Client: My target is the cyclin C-terminal domain-containing protein from Mesangiospermae, and my binder is a nanobody. The site looks awkward: a surface of helices where greasy and aromatic residues (Trp11, Tyr19, Val23, Phe40) sit beside charged ones (Lys27, Glu36, Glu44). How does one binder satisfy both?

Consultant: It has to cover the greasy patches with side chains of matching character and give the charges suitable partners. Nothing here has been measured at the bench: the structures and the effects on binding are all computed predictions.

Client: Here are the sequences, each numbered sequentially from its first residue.
Target: MENSILEKLGWTLTVPTAYHFLVRFIKAAVADKELENMVFYLAELGLMQYAMLQYCPSMFAASSVYAAKCALKNTPLWNETLKNYTGFCECQLIECARQLESFHSEAA
Starting nanobody: QVQLQESGGGLVQAGGSLRLSCAASRSIDSVLALNWYRQPPGMQRELVATIGHQGNTIYADSVKGRFTISRDRARNTVYLQMNSLKPEDTGVYYCNALYLDKEEYDIYEYWGQGTQVTVSS

Computed backbone of the complex, before any changes:
């Protein structure tokens, strides 16, 4: 019962903040239109999943970029620029990115 | 500067329906997300529904299956269809838009003034 209220408040604070980080990290990735669209698509699928609340908005956004690059085979998947801009190494993003890929597979 | 104007609120009996509209003074083509929030009496504002740039819709669990967010890009308008209304849905409903500035890669957030929805038992 109280979990629903706390989850709702966390979700309310996370969604707008995630979009702010997504835009910044898409810029840092020098994303073309295809990558940009995939990032937003995966992020939108993930934002409705309660499991994603365990990730702070910046990690969620970075993982969305990483997952999109994986899906499109957009190499290099994670470079020094992205590491420096996001504050996350590739290893820190793998778990969240796998969950996003899973949501994508179920939606397709 | 973008202005968002909500309409369609009112008093309705439990089980009824309402359709909220939010007209934007600027094209919504560059919008990353269009959101509906609500503020129940004595409570904090909460996110109800989102429609993202890609058209994916996101709903709070409390409204899933009952509410539908949609948009009309030609009319620069976002809608919230609210069915099977409950007294718990009572509150002020706010439209919110996140506009992308592609040159600066920045987001401008705009809010409407709100429209009252009251669901009587």

Client: Leu32, in CDR1, lies against the target's Tyr19 and Phe40. Thr57, in CDR2, just grazes Met48. Does L32F together with T57V render the binder less effective at binding the target?

Consultant: Yes, much less effective, by prediction. The starting design stays the running best. The model finds no reliable placement for this variant, so there are no new contacts to explain the drop, and the two replacements can't be told apart.

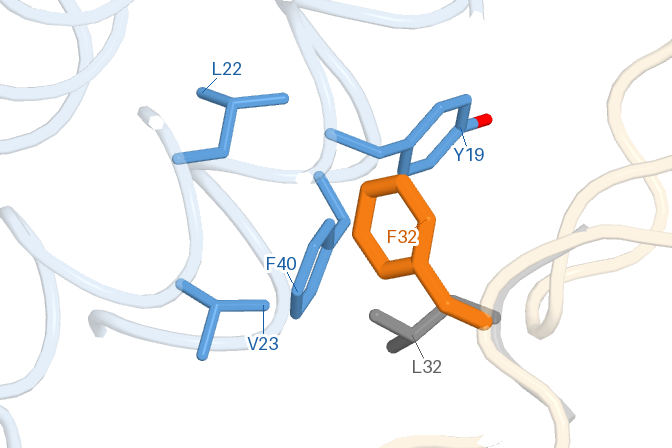
L32F laid onto the earlier design's pose, with the old side chain gray, the new one orange and target residues Tyr19, Leu22, Val23 and Phe40 blue. These views use one predicted model apiece and draw its polar contacts as dashes; the description keeps to bonds found in a majority of the models.

Client: Val31, also in CDR1, has no lasting contact with the target. Does V31A improve binding to the target?

Consultant: No, it is predicted to make binding worse, and the running best stands. Again the model can't settle on a placement. With no contact lost at Val31 itself, the cause stays open.

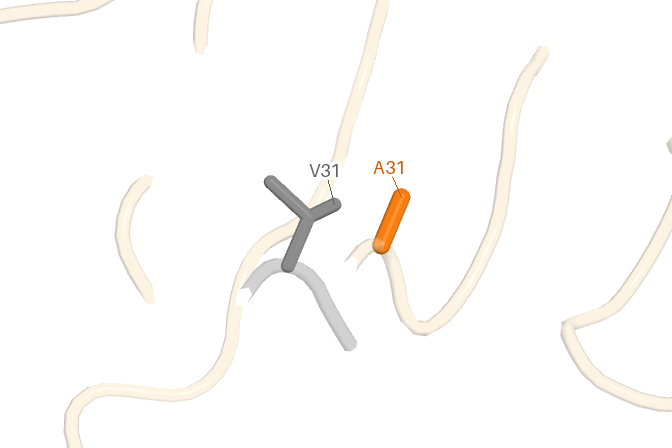
V31A in close-up, with no target residue near enough to be drawn.

Client: I wonder if you could help me understand the effect of L32I plus I107R on how well the binder recognises the target. Leu32 touches Tyr19 and Phe40; Ile107, in CDR3, nestles against Tyr19, His20 and Val23.

Consultant: Recognition is expected to suffer, so the running best is unchanged. No dependable placement emerges here either. Arginine would bring a positive charge to a largely greasy pocket, which may be the problem, but L32I could share the blame.

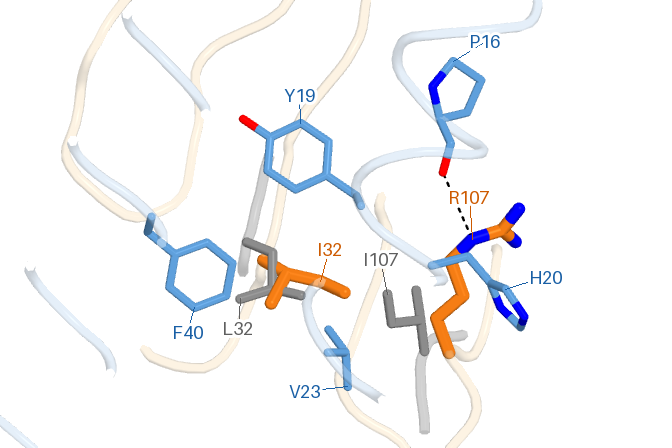
L32I and I107R in close-up, with target residues Pro16, Tyr19, His20, Val23 and Phe40.

Client: I only have budget for variants that improve binding. Does Q54L with L100Y qualify? Gln54, in CDR2, rests on Phe40, Tyr41 and Glu44, and Leu100, in CDR3, on Val23.

Consultant: It qualifies; predicted binding goes up by a large margin, and this becomes the running best. Leu54 keeps Tyr41 and Glu44, and its backbone hydrogen-bonds to Glu44. Tyr100 reaches Val23, Glu36 and Phe40, with a hydrogen bond to Glu36. Tyrosine plausibly suits this mixed spot because it is both aromatic and polar, though the pair alone can't apportion credit.

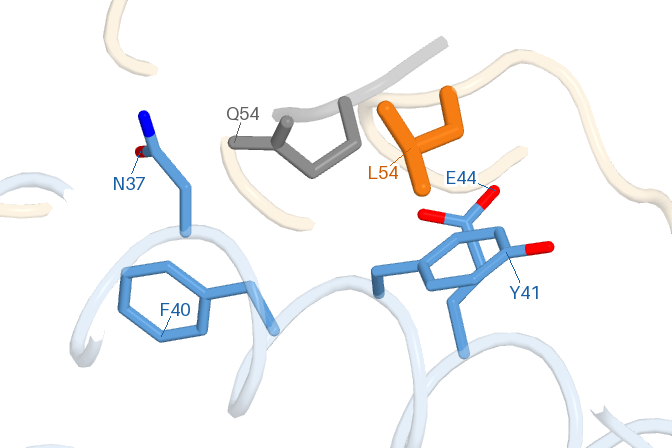
Q54L in close-up, with target residues Asn37, Phe40, Tyr41 and Glu44.

Client: In that design Tyr105, in CDR3, lies along the target's Ile26 and Lys27. Is the Y105R variant worse at binding the target than the running best?

Consultant: No, the prediction makes it about equivalent, so the running best is kept. Arg105 still covers Ile26 and Lys27 and adds a salt bridge with Glu36 and a hydrogen bond to the backbone of the target's Ala31. Meanwhile the binder's Leu47 and Ile58 lose their contact with Trp11, which may cancel the gain.

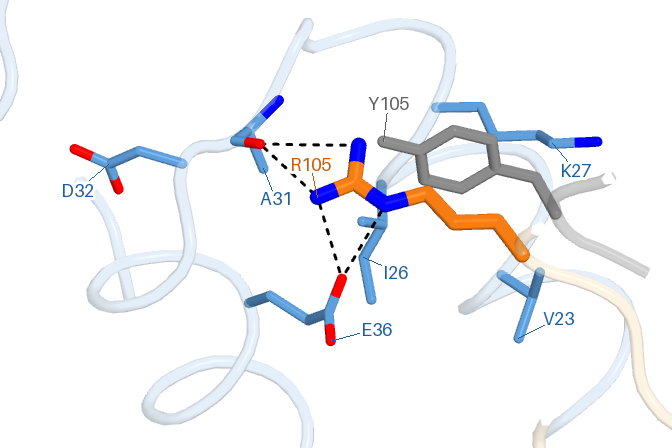
Y105R in close-up, with target residues Val23, Ile26, Lys27, Ala31, Asp32 and Glu36.

Client: Does L54Q render the binder less effective at binding the target? Leu54 touches Tyr41 and Glu44 and hydrogen-bonds to Glu44 through its backbone.

Consultant: No; it is predicted to be about equally effective, and the running best remains. Gln54 makes the same contacts, including the backbone bond. Since this restores the original residue while keeping Tyr100, it suggests that L100Y brought most of the earlier gain.

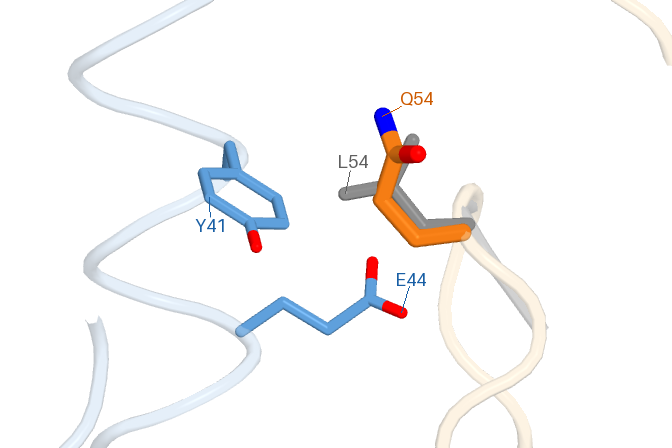
L54Q in close-up, with target residues Tyr41 and Glu44.

Client: Does G55K combined with L98E improve binding to the target? Gly55, in CDR2, offers a backbone hydrogen bond to Glu44, while Leu98, in CDR3, sits on Pro16 and Tyr19.

Consultant: No, it makes predicted binding much worse, and the running best holds. Lys55 hardly meets Glu44, and Glu98 keeps Pro16 but loses Tyr19. A charged side chain is a poor match for that greasy spot, a likely contributor, though G55K isn't separated from it.

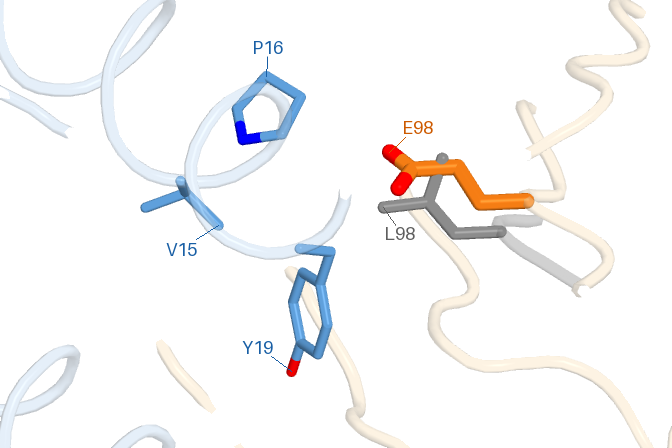
L98E in close-up, with target residues Val15, Pro16 and Tyr19.

Client: I wonder if you could help me understand the effect of G52S and D106G on how well the binder recognises the target. Gly52, in CDR2, only brushes Glu44; Asp106, in CDR3, is on the fringe of His20 and Val23.

Consultant: Recognition is predicted to suffer badly, so the running best carries on. Ser52 does gain a hydrogen bond to Glu44. However, backbone hydrogen bonds disappear from Leu47 to Thr12 and from His53 and Leu54 to Glu44. Those losses may outweigh the new bond; which replacement causes them is unclear.

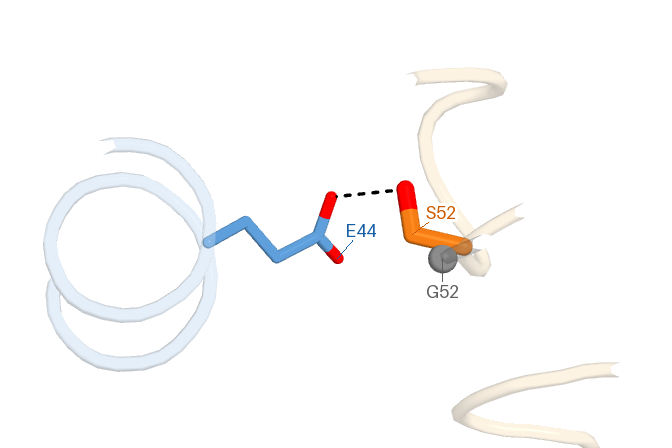
G52S in close-up, with target residue Glu44.

Client: I only have budget for variants that improve binding. Does G52L with D106E qualify? These are the same two positions, with the same slight contacts beforehand.

Consultant: It qualifies; predicted binding goes up, and this is now the running best. Leu52 settles against Glu44, and Glu106 stays at the edge of Val23. Yet Ala33 loses Tyr19, and Gly55 and Asn56 lose backbone hydrogen bonds to Glu44. The contacts don't account for the gain, and neither replacement can claim it.

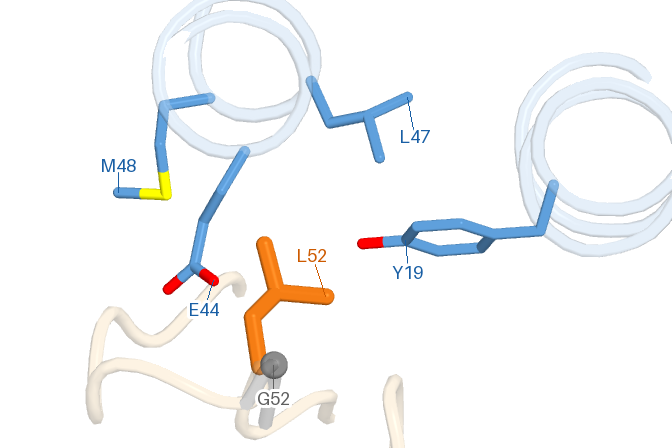
G52L in close-up, with target residues Tyr19, Glu44, Leu47 and Met48.

Client: Is the L54F variant worse at binding the target than the running best? Leu54 still touches Tyr41 and Glu44 and keeps its backbone bond to Glu44.

Consultant: No, it is predicted to be better, and it takes over as the running best. Phe54 adds Phe40 to those contacts and keeps the backbone bond. Thr50 and Leu52 now reach Trp11, and Asn56 regains its backbone bond to Glu44, although Glu46 gives up a salt bridge with Lys8. The larger aromatic ring probably suits the aromatic pair Phe40 and Tyr41.

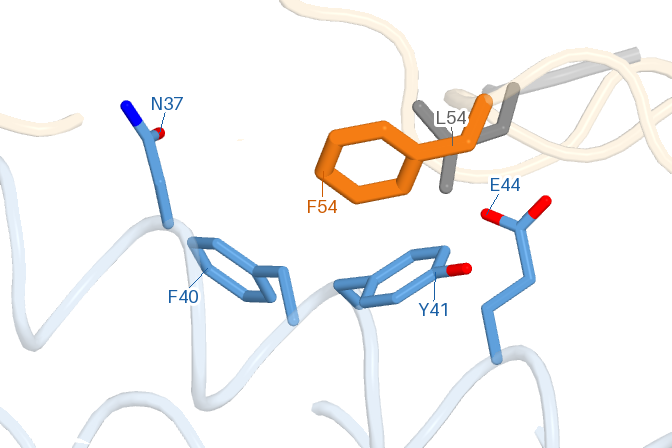
L54F in close-up, with target residues Asn37, Phe40, Tyr41 and Glu44.

Client: Does L32F plus I58Q render the binder less effective at binding the target? Leu32 touches Tyr19 and Phe40; Ile58, in CDR2, covers Leu6, Trp11 and Met48.

Consultant: No; the two are predicted to be about equally effective, and the running best stays put. Phe32 adds Val23 to its contacts. Gln58 keeps Trp11 and Met48 but drops Leu6, and Leu52 comes off Trp11. Greasy contact gained at one end may offset what is lost at the other.

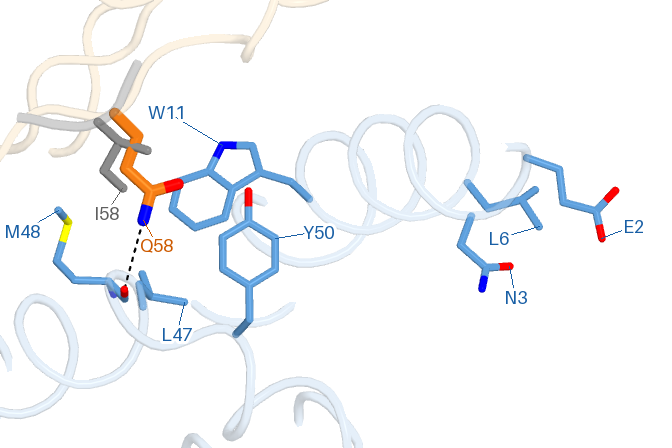
I58Q in close-up, with target residues Glu2, Asn3, Leu6, Trp11, Leu47, Met48 and Tyr50.

Client: Does L52G with N56T improve binding to the target? Leu52 lies on Trp11 and Glu44. Asn56, in CDR2, touches Glu44 and Met48 and hydrogen-bonds to Glu44 through both side chain and backbone.

Consultant: No, it's roughly neutral by prediction, so the running best is retained. Thr56 reproduces every one of those contacts, plausibly because it is also small and polar. Gly52 scarcely meets Glu44, but Gly55 recovers a backbone bond to it.

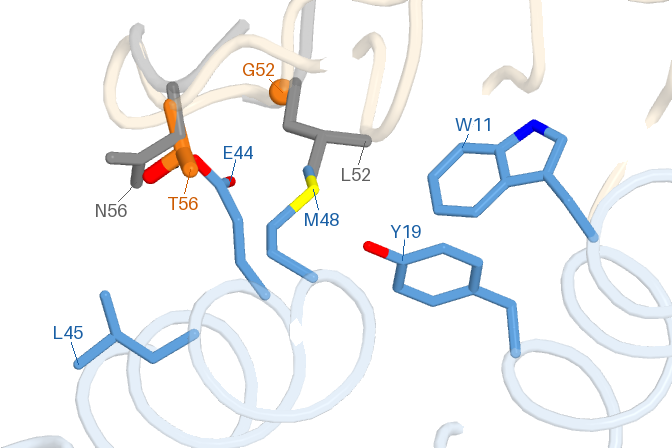
N56T and L52G in close-up, with target residues Trp11, Tyr19, Glu44, Leu45 and Met48.

Client: I wonder if you could help me understand the effect of E106D on how well the binder recognises the target. Glu106 is only marginally in contact with His20 and Val23.

Consultant: Recognition is predicted to look essentially the same, and the running best is unaltered. Asp106 picks up a hydrogen bond to His20. Both residues are acids of similar character, which fits the flat result.

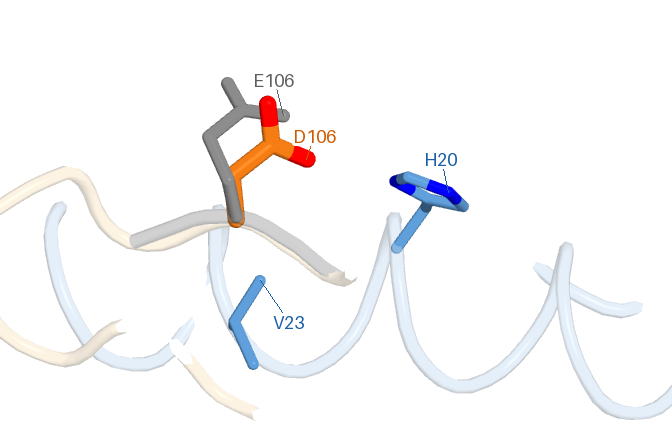
E106D in close-up, with target residues His20 and Val23.

Client: I only have budget for variants that improve binding. Does T57Y with K102W qualify? Thr57 skims Met48, and Lys102, in CDR3, forms a salt bridge with Glu36.

Consultant: It doesn't; predicted binding goes down, and the running best survives. Tyr57 gains little, while Trp102 swaps the salt bridge for contact with the target's Lys33. The whole binder also sits differently, and Leu47, Thr50 and Leu52 leave Trp11. Losing the positive charge opposite Glu36 is a likely factor, but T57Y is not ruled out.

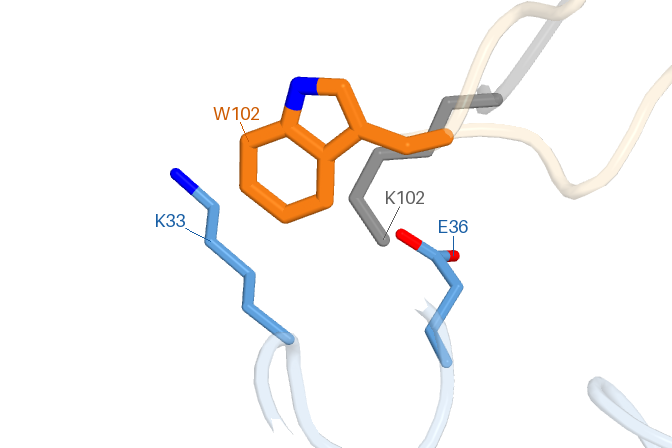
K102W in close-up, with target residues Lys33 and Glu36.

Client: Is the variant with L32F and Y100E worse at binding the target than the running best? Leu32 touches Tyr19 and Phe40; Tyr100 covers Val23, Glu36 and Phe40 and hydrogen-bonds to Glu36.

Consultant: Yes, it is predicted to be worse, and the running best keeps its place. Phe32 again adds Val23, but Glu100 keeps only Phe40 and sets a negative charge near the target's negative Glu36. That repulsion is the likelier culprit, as L32F came through with I58Q at no net cost.

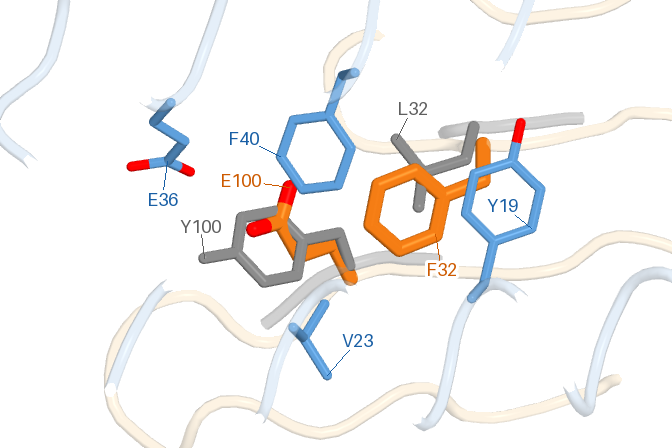
Y100E and L32F in close-up, with target residues Tyr19, Val23, Glu36 and Phe40.

Client: Does L32I together with Y105D render the binder less effective at binding the target? Leu32 has its usual partners, Tyr19 and Phe40, and Tyr105 lies on Ile26 and Lys27.

Consultant: Yes, far less effective, according to the prediction, so the running best persists. Asp105 forms a salt bridge with Lys27 but loses Ile26; Ile32 loses Phe40; and Tyr100 lets go of Glu36. One new charge pair probably can't repay all that, and the two replacements remain entangled.

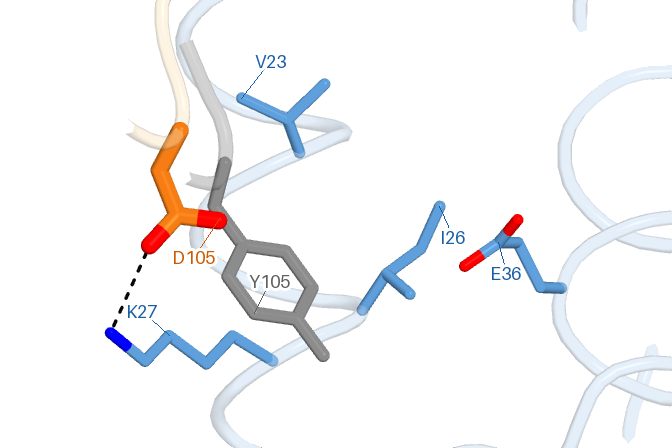
Y105D in close-up, with target residues Val23, Ile26, Lys27 and Glu36.

Client: Does F54H improve binding to the target? Phe54 covers Phe40, Tyr41 and Glu44, with its backbone bonded to Glu44.

Consultant: No, it is predicted to make binding worse, and the running best stands. His54 keeps all those contacts and even adds a side-chain hydrogen bond to Glu44. But Thr50 and Leu52 lose Trp11, and Asn56 loses its backbone bond. Histidine is more polar than phenylalanine, perhaps a poorer match for the aromatic surface.

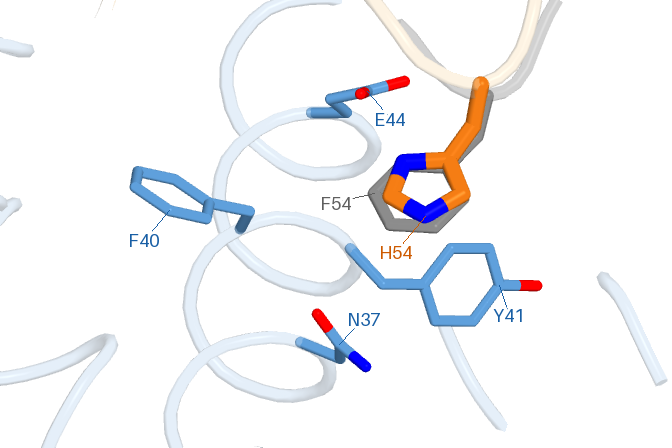
F54H in close-up, with target residues Asn37, Phe40, Tyr41 and Glu44.

Client: I wonder if you could help me understand the effect of A33V with F54N on how well the binder recognises the target. Ala33, in CDR1, has no lasting contact; Phe54 is as before.

Consultant: Recognition is predicted to suffer severely, and the running best is not displaced. Val33 gains Tyr19, and Asn54 hydrogen-bonds to Glu44 but abandons Phe40 and Tyr41. The binder's placement changes too, with Thr50 and Leu52 off Trp11. Losing the aromatic ring is a reasonable suspect, though A33V is not cleared.

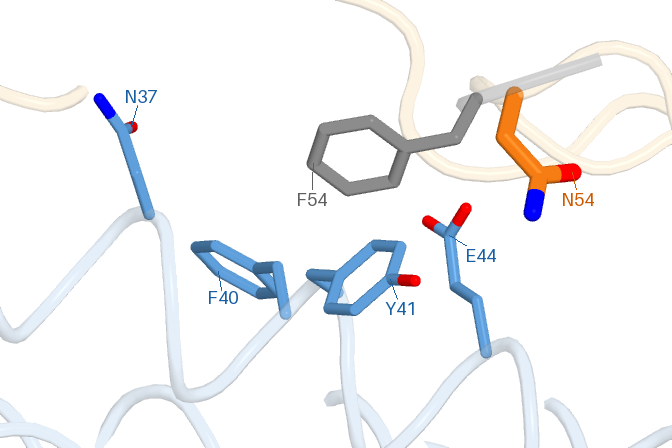
F54N in close-up, with target residues Asn37, Phe40, Tyr41 and Glu44.

Client: So which design comes out on top?

Consultant: The one that L54F produced. Relative to the start it carries G52L, Q54F, L100Y and D106E, and it is predicted to bind far better.
Best design: QVQLQESGGGLVQAGGSLRLSCAASRSIDSVLALNWYRQPPGMQRELVATILHFGNTIYADSVKGRFTISRDRARNTVYLQMNSLKPEDTGVYYCNALYYDKEEYEIYEYWGQGTQVTVSS

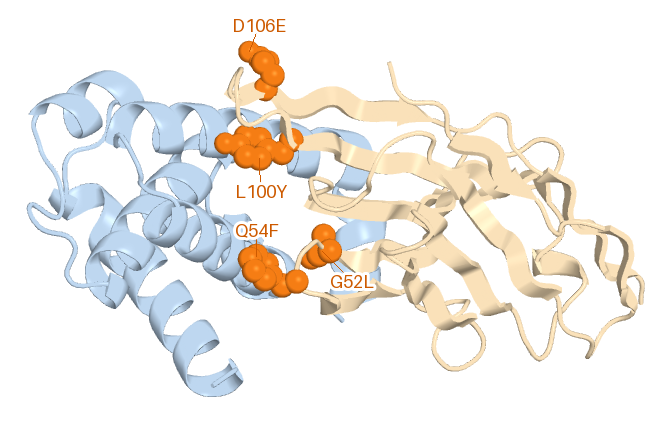
The whole final complex, target pale blue and binder pale orange, with the side chains that differ from the start as orange spheres.

Client: What, then, does this target want from a binder?

Consultant: The predictions favor tyrosine at 100, an aromatic that also hydrogen-bonds to Glu36; glutamate there looks unfavorable. At 54 they favor phenylalanine against Phe40 and Tyr41. Leucine and glutamine are about level with each other behind it, and histidine and asparagine also fall short, the last tested only alongside A33V.

Keep 98 and 107 greasy, since a charge at either accompanies a loss, and keep lysine at 102 facing Glu36. Those three lessons rest on paired replacements. Position 105 accepts tyrosine or arginine near Lys27 and Glu36, while aspartate looks risky. Position 32 needs a greasy side chain: leucine is safe, phenylalanine depends on its context, and isoleucine appears only in losing pairs.

Positions 56 and 58 look tolerant of the polar residues tried, and 106 of either acid. At 52, leucine and glycine can come out level, so its share in the gain is uncertain. Leave Val31 alone, even without an explanation. Above all, avoid placing negative charge beside Glu36, and don't count a new hydrogen bond as progress if it costs the contacts around Trp11, Phe40 and Tyr41.